Substitutions in a minibinder against anthranilate/aminodeoxychorismate synthase component II

A phenylalanine on a surface loop was the most distinctive residue of the site on this target, a bacterial anthranilate/aminodeoxychorismate synthase component II. The starting design, a 63-residue minibinder, surrounded its ring with side chains from helices 1 and 3.

Target sequence: MILLIDNYDSFTFNLYQLLGVRCGTHDELRVVRNDALTADALVALRPDHVVLSPGPGHPRSSGLTLLATDLFPQTPLLGICLGHQALGLSQGAQVVRAPHPTHGQSVPIHHDETGLFRGVATPARAALYHSLVLAQDELPETLSVTARSAYGDTMAIQHRDRPHFGVQFHPESFMTDDGPTLIDNFLGTR

Starting binder sequence: DDEKKLKELLKKFKEAAWAGASKEELIKILKQIEEALEKVPETSPEYKYHKYLAQQMKNYIQQ

This is the structural model for those sequences.
Amino acid sequence: MILLIDNYDSFTFNLYQLLGVRCGTHDELRVVRNDALTADALVALRPDHVVLSPGPGHPRSSGLTLLATDLFPQTPLLGICLGHQALGLSQGAQVVRAPHPTHGQSVPIHHDETGLFRGVATPARAALYHSLVLAQDELPETLSVTARSAYGDTMAIQHRDRPHFGVQFHPESFMTDDGPTLIDNFLGTR
Amino acid sequence: DDEKKLKELLKKFKEAAWAGASKEELIKILKQIEEALEKVPETSPEYKYHKYLAQQMKNYIQQ
Repeated sequence: MILLIDNYDSFTFNLYQLLGVRCGTHDELRVVRNDALTADALVALRPDHVVLSPGPGHPRSSGLTLLATDLFPQTPLLGICLGHQALGLSQGAQVVRAPHPTHGQSVPIHHDETGLFRGVATPARAALYHSLVLAQDELPETLSVTARSAYGDTMAIQHRDRPHFGVQFHPESFMTDDGPTLIDNFLGTR
Repeated sequence: DDEKKLKELLKKFKEAAWAGASKEELIKILKQIEEALEKVPETSPEYKYHKYLAQQMKNYIQQ
């Protein structure tokens, strides 16, 4: 079962459809809003994969999204945009205003061809809709950067010891290259 | 076949949008996408996803 924690994202249906197509008929996809359940009830769902949606606002106020990284330390977890920022924040990263804010654009990102990016050409085009990023010069030792923009902004992270991944960009957008491939690589993680 | 043609049209729209194509050009490609979708079986595993991409593209034109 794939658990999607929805942060009241205007485009959650995009992510739901992408996940539904890539998970096939063998997995159930369950959507829970970031304030709909207690932490204990959420853990009791026993998901095989956790996805943290995009959404408005600051990740400090994202409820179950911010808690999920500690609630599911051994479960594969993917944070997207706000969810990526929540993953970073949970590990001690700082969330700051993007020095080069980008909305409604597809830009090249440079990645390390590992993890989520296996089989993805570099650079790849990625859709950006954010004003907040993780501060690149104070990233905790538990996190590694796996993709960057041309301006050096962190675009993807991976936890060094947990199967946790974050992307600042939107794999569910038609403007992101190889979005389905990134999802397949994530779903193939334990 | 019809599904391959749909995928090629979806790719064509993406590349045109990236290149800054006119609203009129994007509308023409979107119409071809919608016609191709009508020919793909609704039981196809990717049908819902491709139909959903077409809606994203429609919204993009309106911005």

All structures and effects on binding described here were computed, and none was measured.

The phenylalanine, target F174, initially met binder F13, L53, Q56, M57 and Y60. Binder Q56 also hydrogen-bonded to the loop's backbone, while Y49 and Y52 lay against a neighboring target helix. Salt bridges joined binder K14 to target D177 and binder E46 to target R22, and binder W18 rested on target R125. Each variant was made from, and compared with, the current lead, meaning the best design up to that point.

Variant 1. E38K/K48P was predicted to leave the stability of the complex about the same. Position 38, in helix 2, made no lasting target contact with either side chain. In helix 3, K48 had only grazed target Q17, and proline similarly skimmed Q17 and V21. Neither position seemed to contribute much, and the starting design remained the current lead.

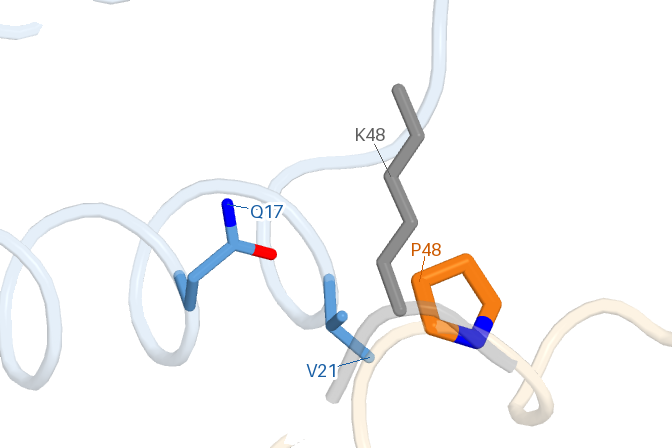
Binder K48P beside target Q17 and V21, with the old side chain in gray, the new one in orange and target residues in blue. In every panel, a dashed line is a polar contact in that particular model; a bond that most other predictions lack is treated as absent in the text.

Variant 2. K14Y/Q56H was predicted to destabilize the complex and was discarded. It removed both the positive charge paired with target D177 and the amide bonded to the backbone of target E172 and F174. Either loss could have mattered, but the variant could not be placed reliably on the target, so its contacts were unknown.

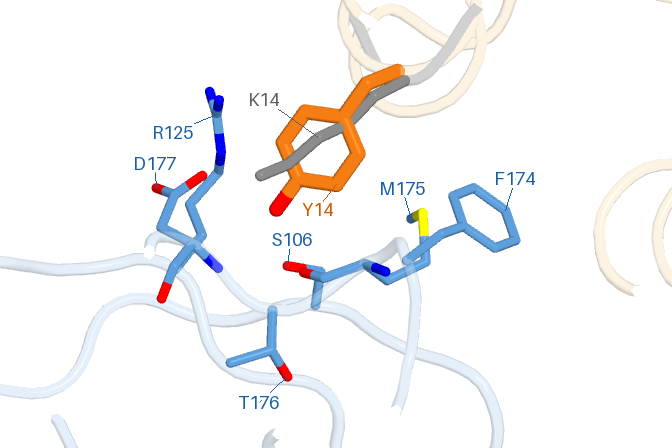
Binder K14Y near target F174, M175 and D177, with the variant laid onto the earlier design's pose.

Variant 3. The pair Y52Q/L53F was also predicted to be destabilizing and was not kept. Y52 had lain against target F13 and N14, hydrogen-bonding to the latter, and L53 had touched target F174. No dependable arrangement emerged for the replacements, and their effects could not be separated.

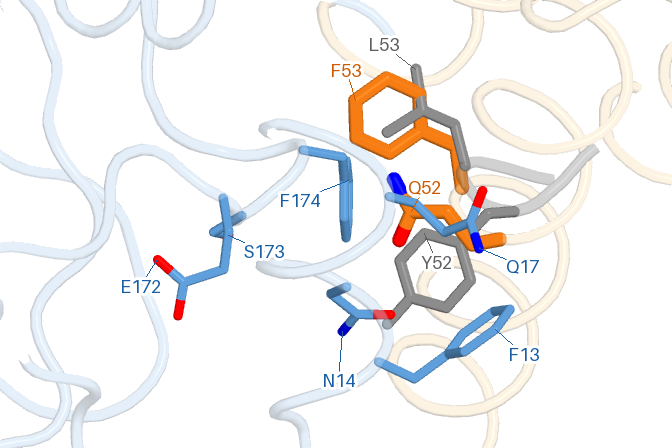
Binder Y52Q/L53F with target F13, N14, Q17 and F174.

Variant 4. S44A made no appreciable difference to predicted stability, and the current lead stood. Neither serine nor alanine at this binder loop position held a steady contact with the target, so the hydroxyl appeared dispensable to the interface.

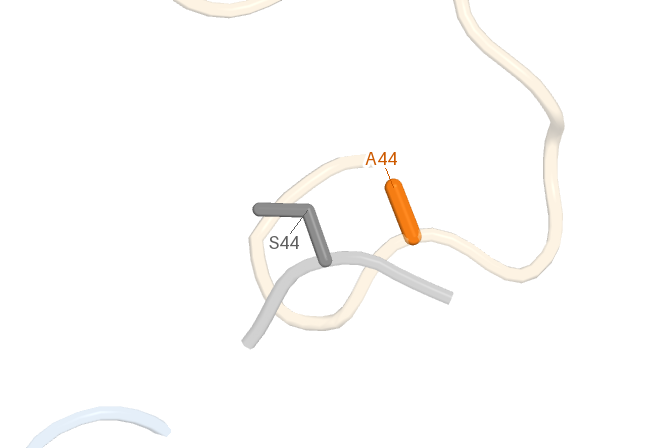
Binder S44A, with no target residue close enough to be drawn.

Variant 5. On its own, L53F was predicted to destabilize the complex, and leucine was retained. L53 had sat against target F174, whereas the phenylalanine variant gave no trustworthy binding geometry. The larger, stiffer ring may have fitted poorly among the side chains then around it.

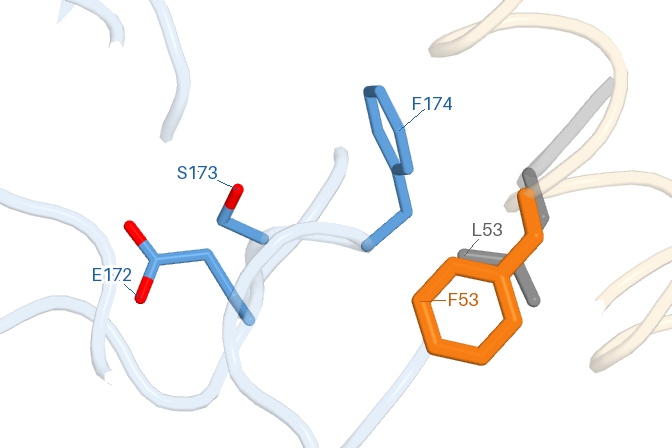
Binder L53F beside target E172, S173 and F174.

Variant 6. With M57I, the prediction was again a destabilized complex. M57 had contacted target F174, and the placement of the variant was uncertain. Isoleucine is also hydrophobic but branches close to the backbone, so the reach and flexibility of methionine may have suited the ring better. M57 stayed.

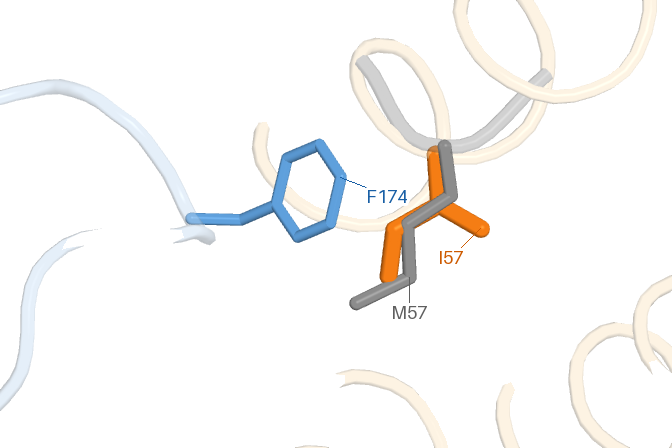
Binder M57I next to target F174.

Variant 7. Y52S/Y60W was predicted to stabilize the complex and became the current lead. Serine preserved the contact with target F13 and the hydrogen bond to N14, and it added a backbone hydrogen bond with N14 and a contact with Q17. W60 met target F174 as tyrosine had, and binder Q56 gained a contact with target S173. A smaller residue at 52 may have let helix 3 settle more closely, although this pair alone could not show which substitution helped.

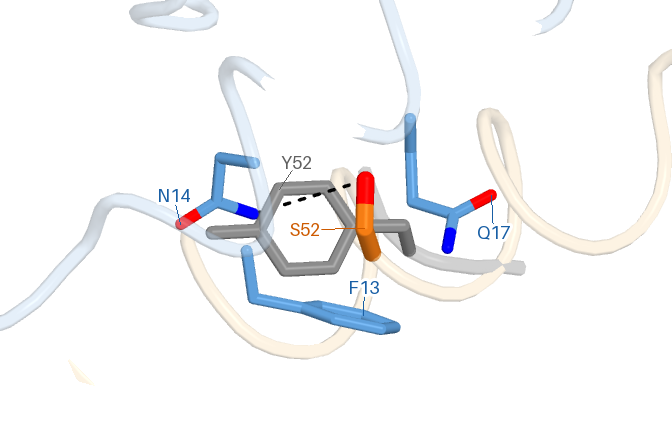
Binder Y52S with target F13, N14 and Q17.

Variant 8. The reversion W60Y was predicted to be roughly neutral and was not adopted. Tyrosine touched target M175 as well as F174, while binder Y49 lost its contact with target V21. Either aromatic residue seemed to serve at 60, which pointed to Y52S as the source of the preceding gain.

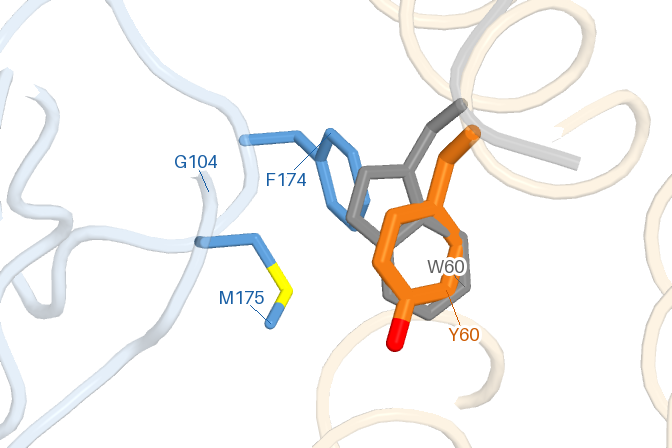
Binder W60Y near target G104, F174 and M175.

Variant 9. Together, E46L/K48H/Q56N were predicted to destabilize the complex, and all were dropped. L46 still touched target V21 but could not form the salt bridge to R22, while H48 engaged target Q17 more fully than lysine had. The shorter amide of N56 hydrogen-bonded to target S173 and the F174 backbone, but no longer reached N14 or the E172 backbone. Binder W18 also lost packing against target M175 and D177. The missing charge and the reduced reach were both plausible causes.

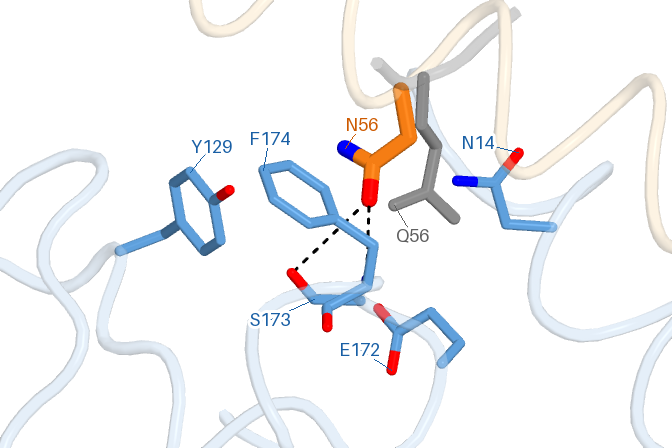
Binder Q56N among target N14, E172, S173 and F174.

Variant 10. Destabilization was predicted for Y49M/N59W, leaving the current lead unchanged. Y49 had covered target Q17, L18 and V21, whereas N59 had no consistent partner on the target. With no reliable model of the new complex, the contacts did not explain the result.

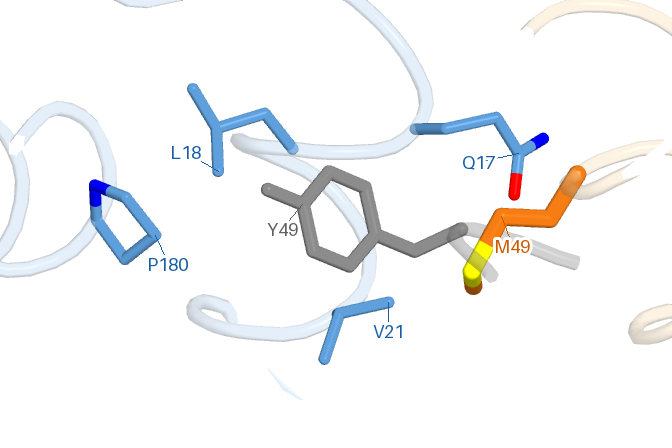
Binder Y49M with target Q17, L18, V21 and P180.

Variant 11. W18I/N59E/W60Y was predicted to stabilize the complex, and all three were carried forward. W18 had spread over target R125, M175 and D177, with hydrogen bonds to S106 and the M175 backbone. The more compact I18 simply rested against target S106 and R125, and binder K14 and Y60 now contacted target M175. E59 only brushed target F11. Since W60Y had been neutral alone, the gain probably came from W18I, N59E or both, perhaps because removing the indole gave binder K14 more room.

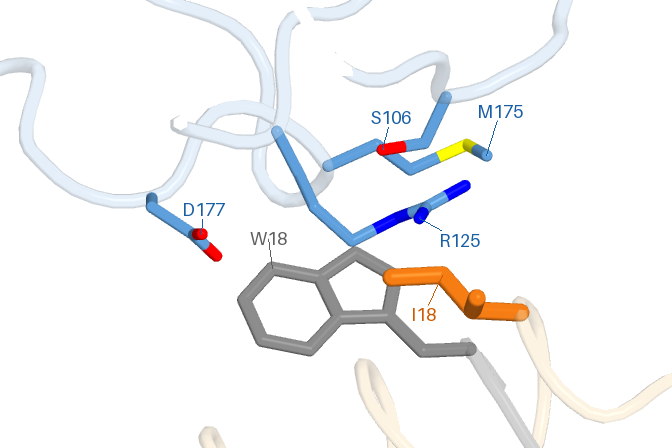
Binder W18I beside target S106, R125, M175 and D177.

Variant 12. S52Y/Q56S was predicted to destabilize the complex severely and was rejected. S52 had contacted target F13, N14 and Q17, and Q56 had spanned target N14 and the loop from E172 to F174. The variant had no well-defined placement, but serine at 56 was probably too short to reproduce glutamine's hydrogen bonds to the loop backbone.

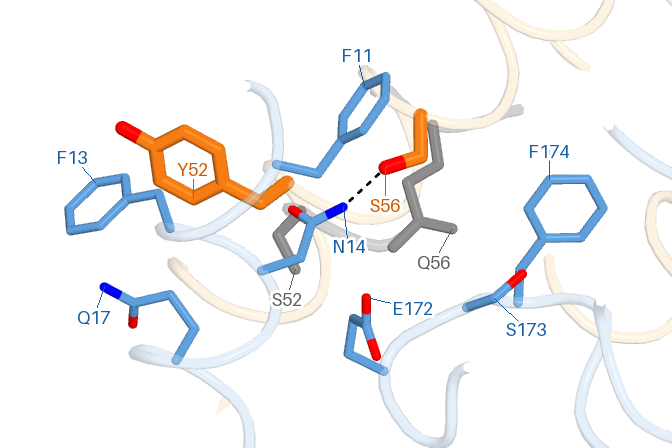
Binder S52Y/Q56S with target F13, N14, Q17, E172 and F174.

Variant 13. For Y49T/S52Y, the prediction was a stabilized complex, making it the current lead. Threonine gave up the contacts of Y49 with target Q17, L18 and V21, kept P180 and hydrogen-bonded to R22. Y52 now lay against target N14, Q17 and L18 and bonded to the backbone of N14 and E172. Binder K48 shifted from target Q17 to V21, which binder E46 no longer touched. The smaller residue at 49 may have freed space near target L18 for Y52. The result also cast suspicion on Q56S in variant 12.

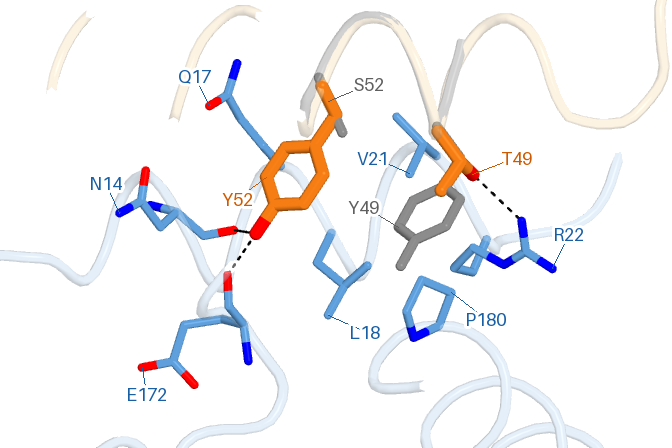
Binder Y49T/S52Y with target N14, L18, R22, E172 and P180, the old binder laid onto the new pose.

Variant 14. K48H was predicted neither to stabilize nor to destabilize the complex noticeably, so lysine remained. Both side chains leaned on target V21, suggesting that this contact did not depend on lysine's length or charge.

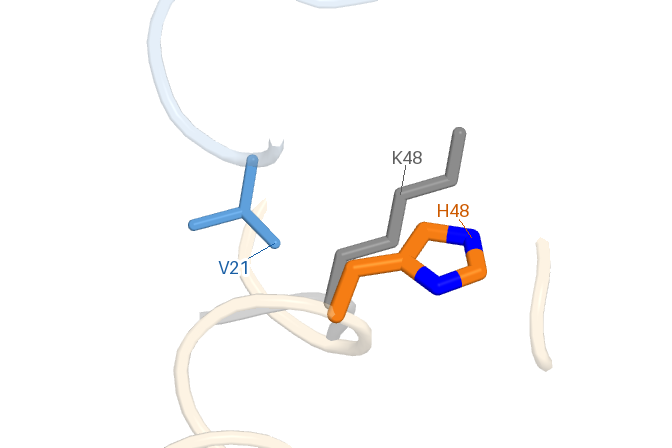
Binder K48H next to target V21.

Variant 15. A large destabilization was predicted for I18K, which was discarded. Isoleucine had fitted against target S106 and R125, and the lysine variant could not be positioned with confidence. Exchanging a hydrophobic side chain for a positive charge beside an arginine may have cost packing and introduced repulsion.

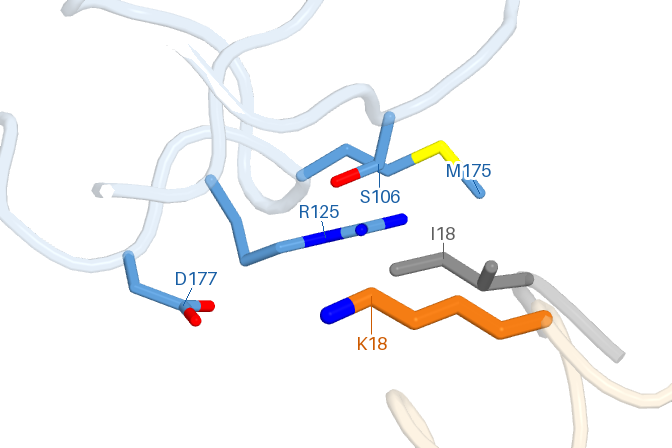
Binder I18K near target S106, R125, M175 and D177.

Variant 16. L53F, tried again, was predicted to stabilize the complex and joined the current lead. Leucine had contacted only target F174, whereas phenylalanine reached both F174 and P180. The opposite outcome in variant 5 showed that the effect depended on the rest of the binder. Replacing Y49, which had also touched target P180, with threonine may have made room, although positions 18 and 59 differed too.

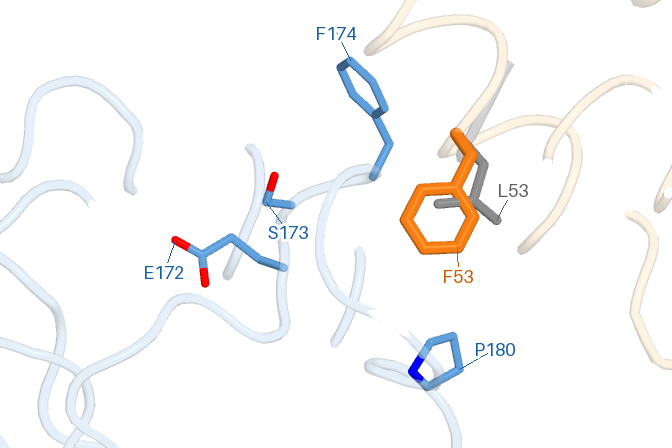
Binder L53F with target E172, S173, F174 and P180.

Variant 17. K14Y/M57S was predicted to destabilize the complex greatly and was set aside. K14 had paired with target D177 while lying along F174 and M175, and M57 had helped cover target F174. No credible bound arrangement was obtained. Losing the salt bridge and the hydrophobic cover could both have contributed, in keeping with variants 2 and 6.

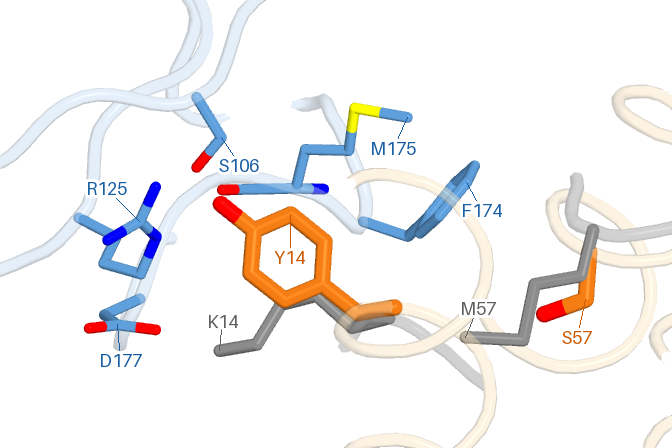
Binder K14Y/M57S near target F174, M175 and D177, with the variant laid onto the earlier design's pose.

Variant 18. A17I/I18S was predicted to be strongly destabilizing and was not retained. I17 touched target F174 as alanine had, but S18 lost target S106 and scarcely reached R125. New contacts formed between binder L10 and target F174 and between binder F53 and target S173, while binder Y60 lost target M175. Extra bulk at 17 may have shifted the fit, or serine may have left too little packing at 18.

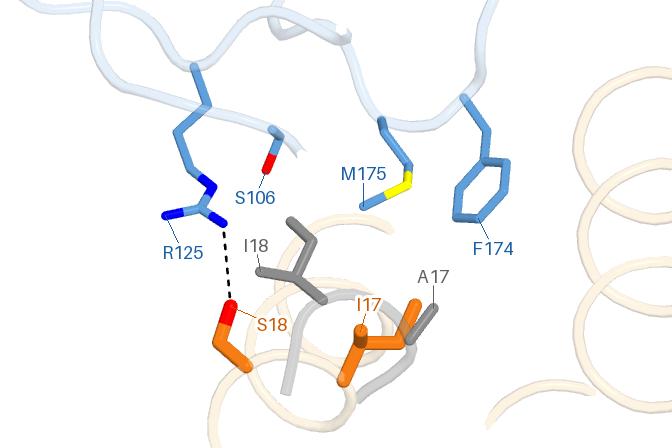
Binder A17I/I18S beside target S106, R125, F174 and M175.

The best design overall was variant 16, which differed from the start by W18I/Y49T/L53F/N59E. Its complex was predicted to be far more stable than the original, and its interface was modelled with confidence.

Final binder sequence: DDEKKLKELLKKFKEAAIAGASKEELIKILKQIEEALEKVPETSPEYKTHKYFAQQMKEYIQQ

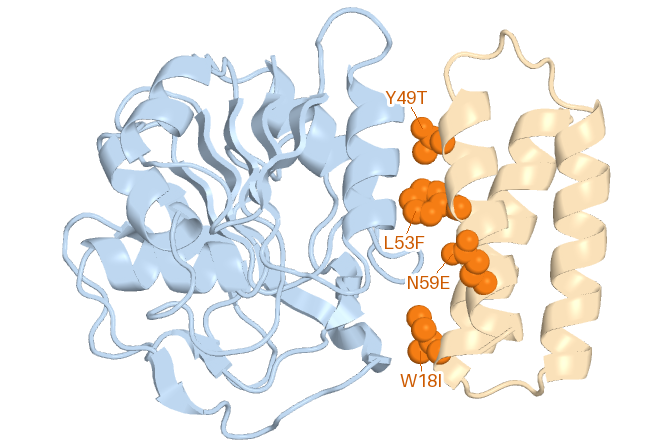
The whole final complex, with the target in pale blue, the binder in pale orange and side chains that differ from the start as orange spheres.

The predictions favored a binder that enclosed target F174 in a hydrophobic pocket, built here from binder F13, A17, F53, M57 and either tyrosine or tryptophan at 60. Around it, they favored glutamine at 56 to reach the target loop's backbone, lysine at 14 opposite target D177, glutamate at 46 opposite target R22, and a hydrophobic residue at 18 against target S106 and R125. Along the target helix, one tyrosine and one small polar residue at binder positions 49 and 52 fared better than two tyrosines. T49 with Y52 was the preferred pairing, and F53 helped only in the design that carried it. Positions 38, 44 and 48 tolerated the substitutions tried, and the contribution of E59 remained unresolved. The predictions argued against lysine at 18 and isoleucine at 57 and, less certainly because these came in combinations, against shortening Q56, removing either salt bridge, enlarging A17 or placing serine at 18 or 57.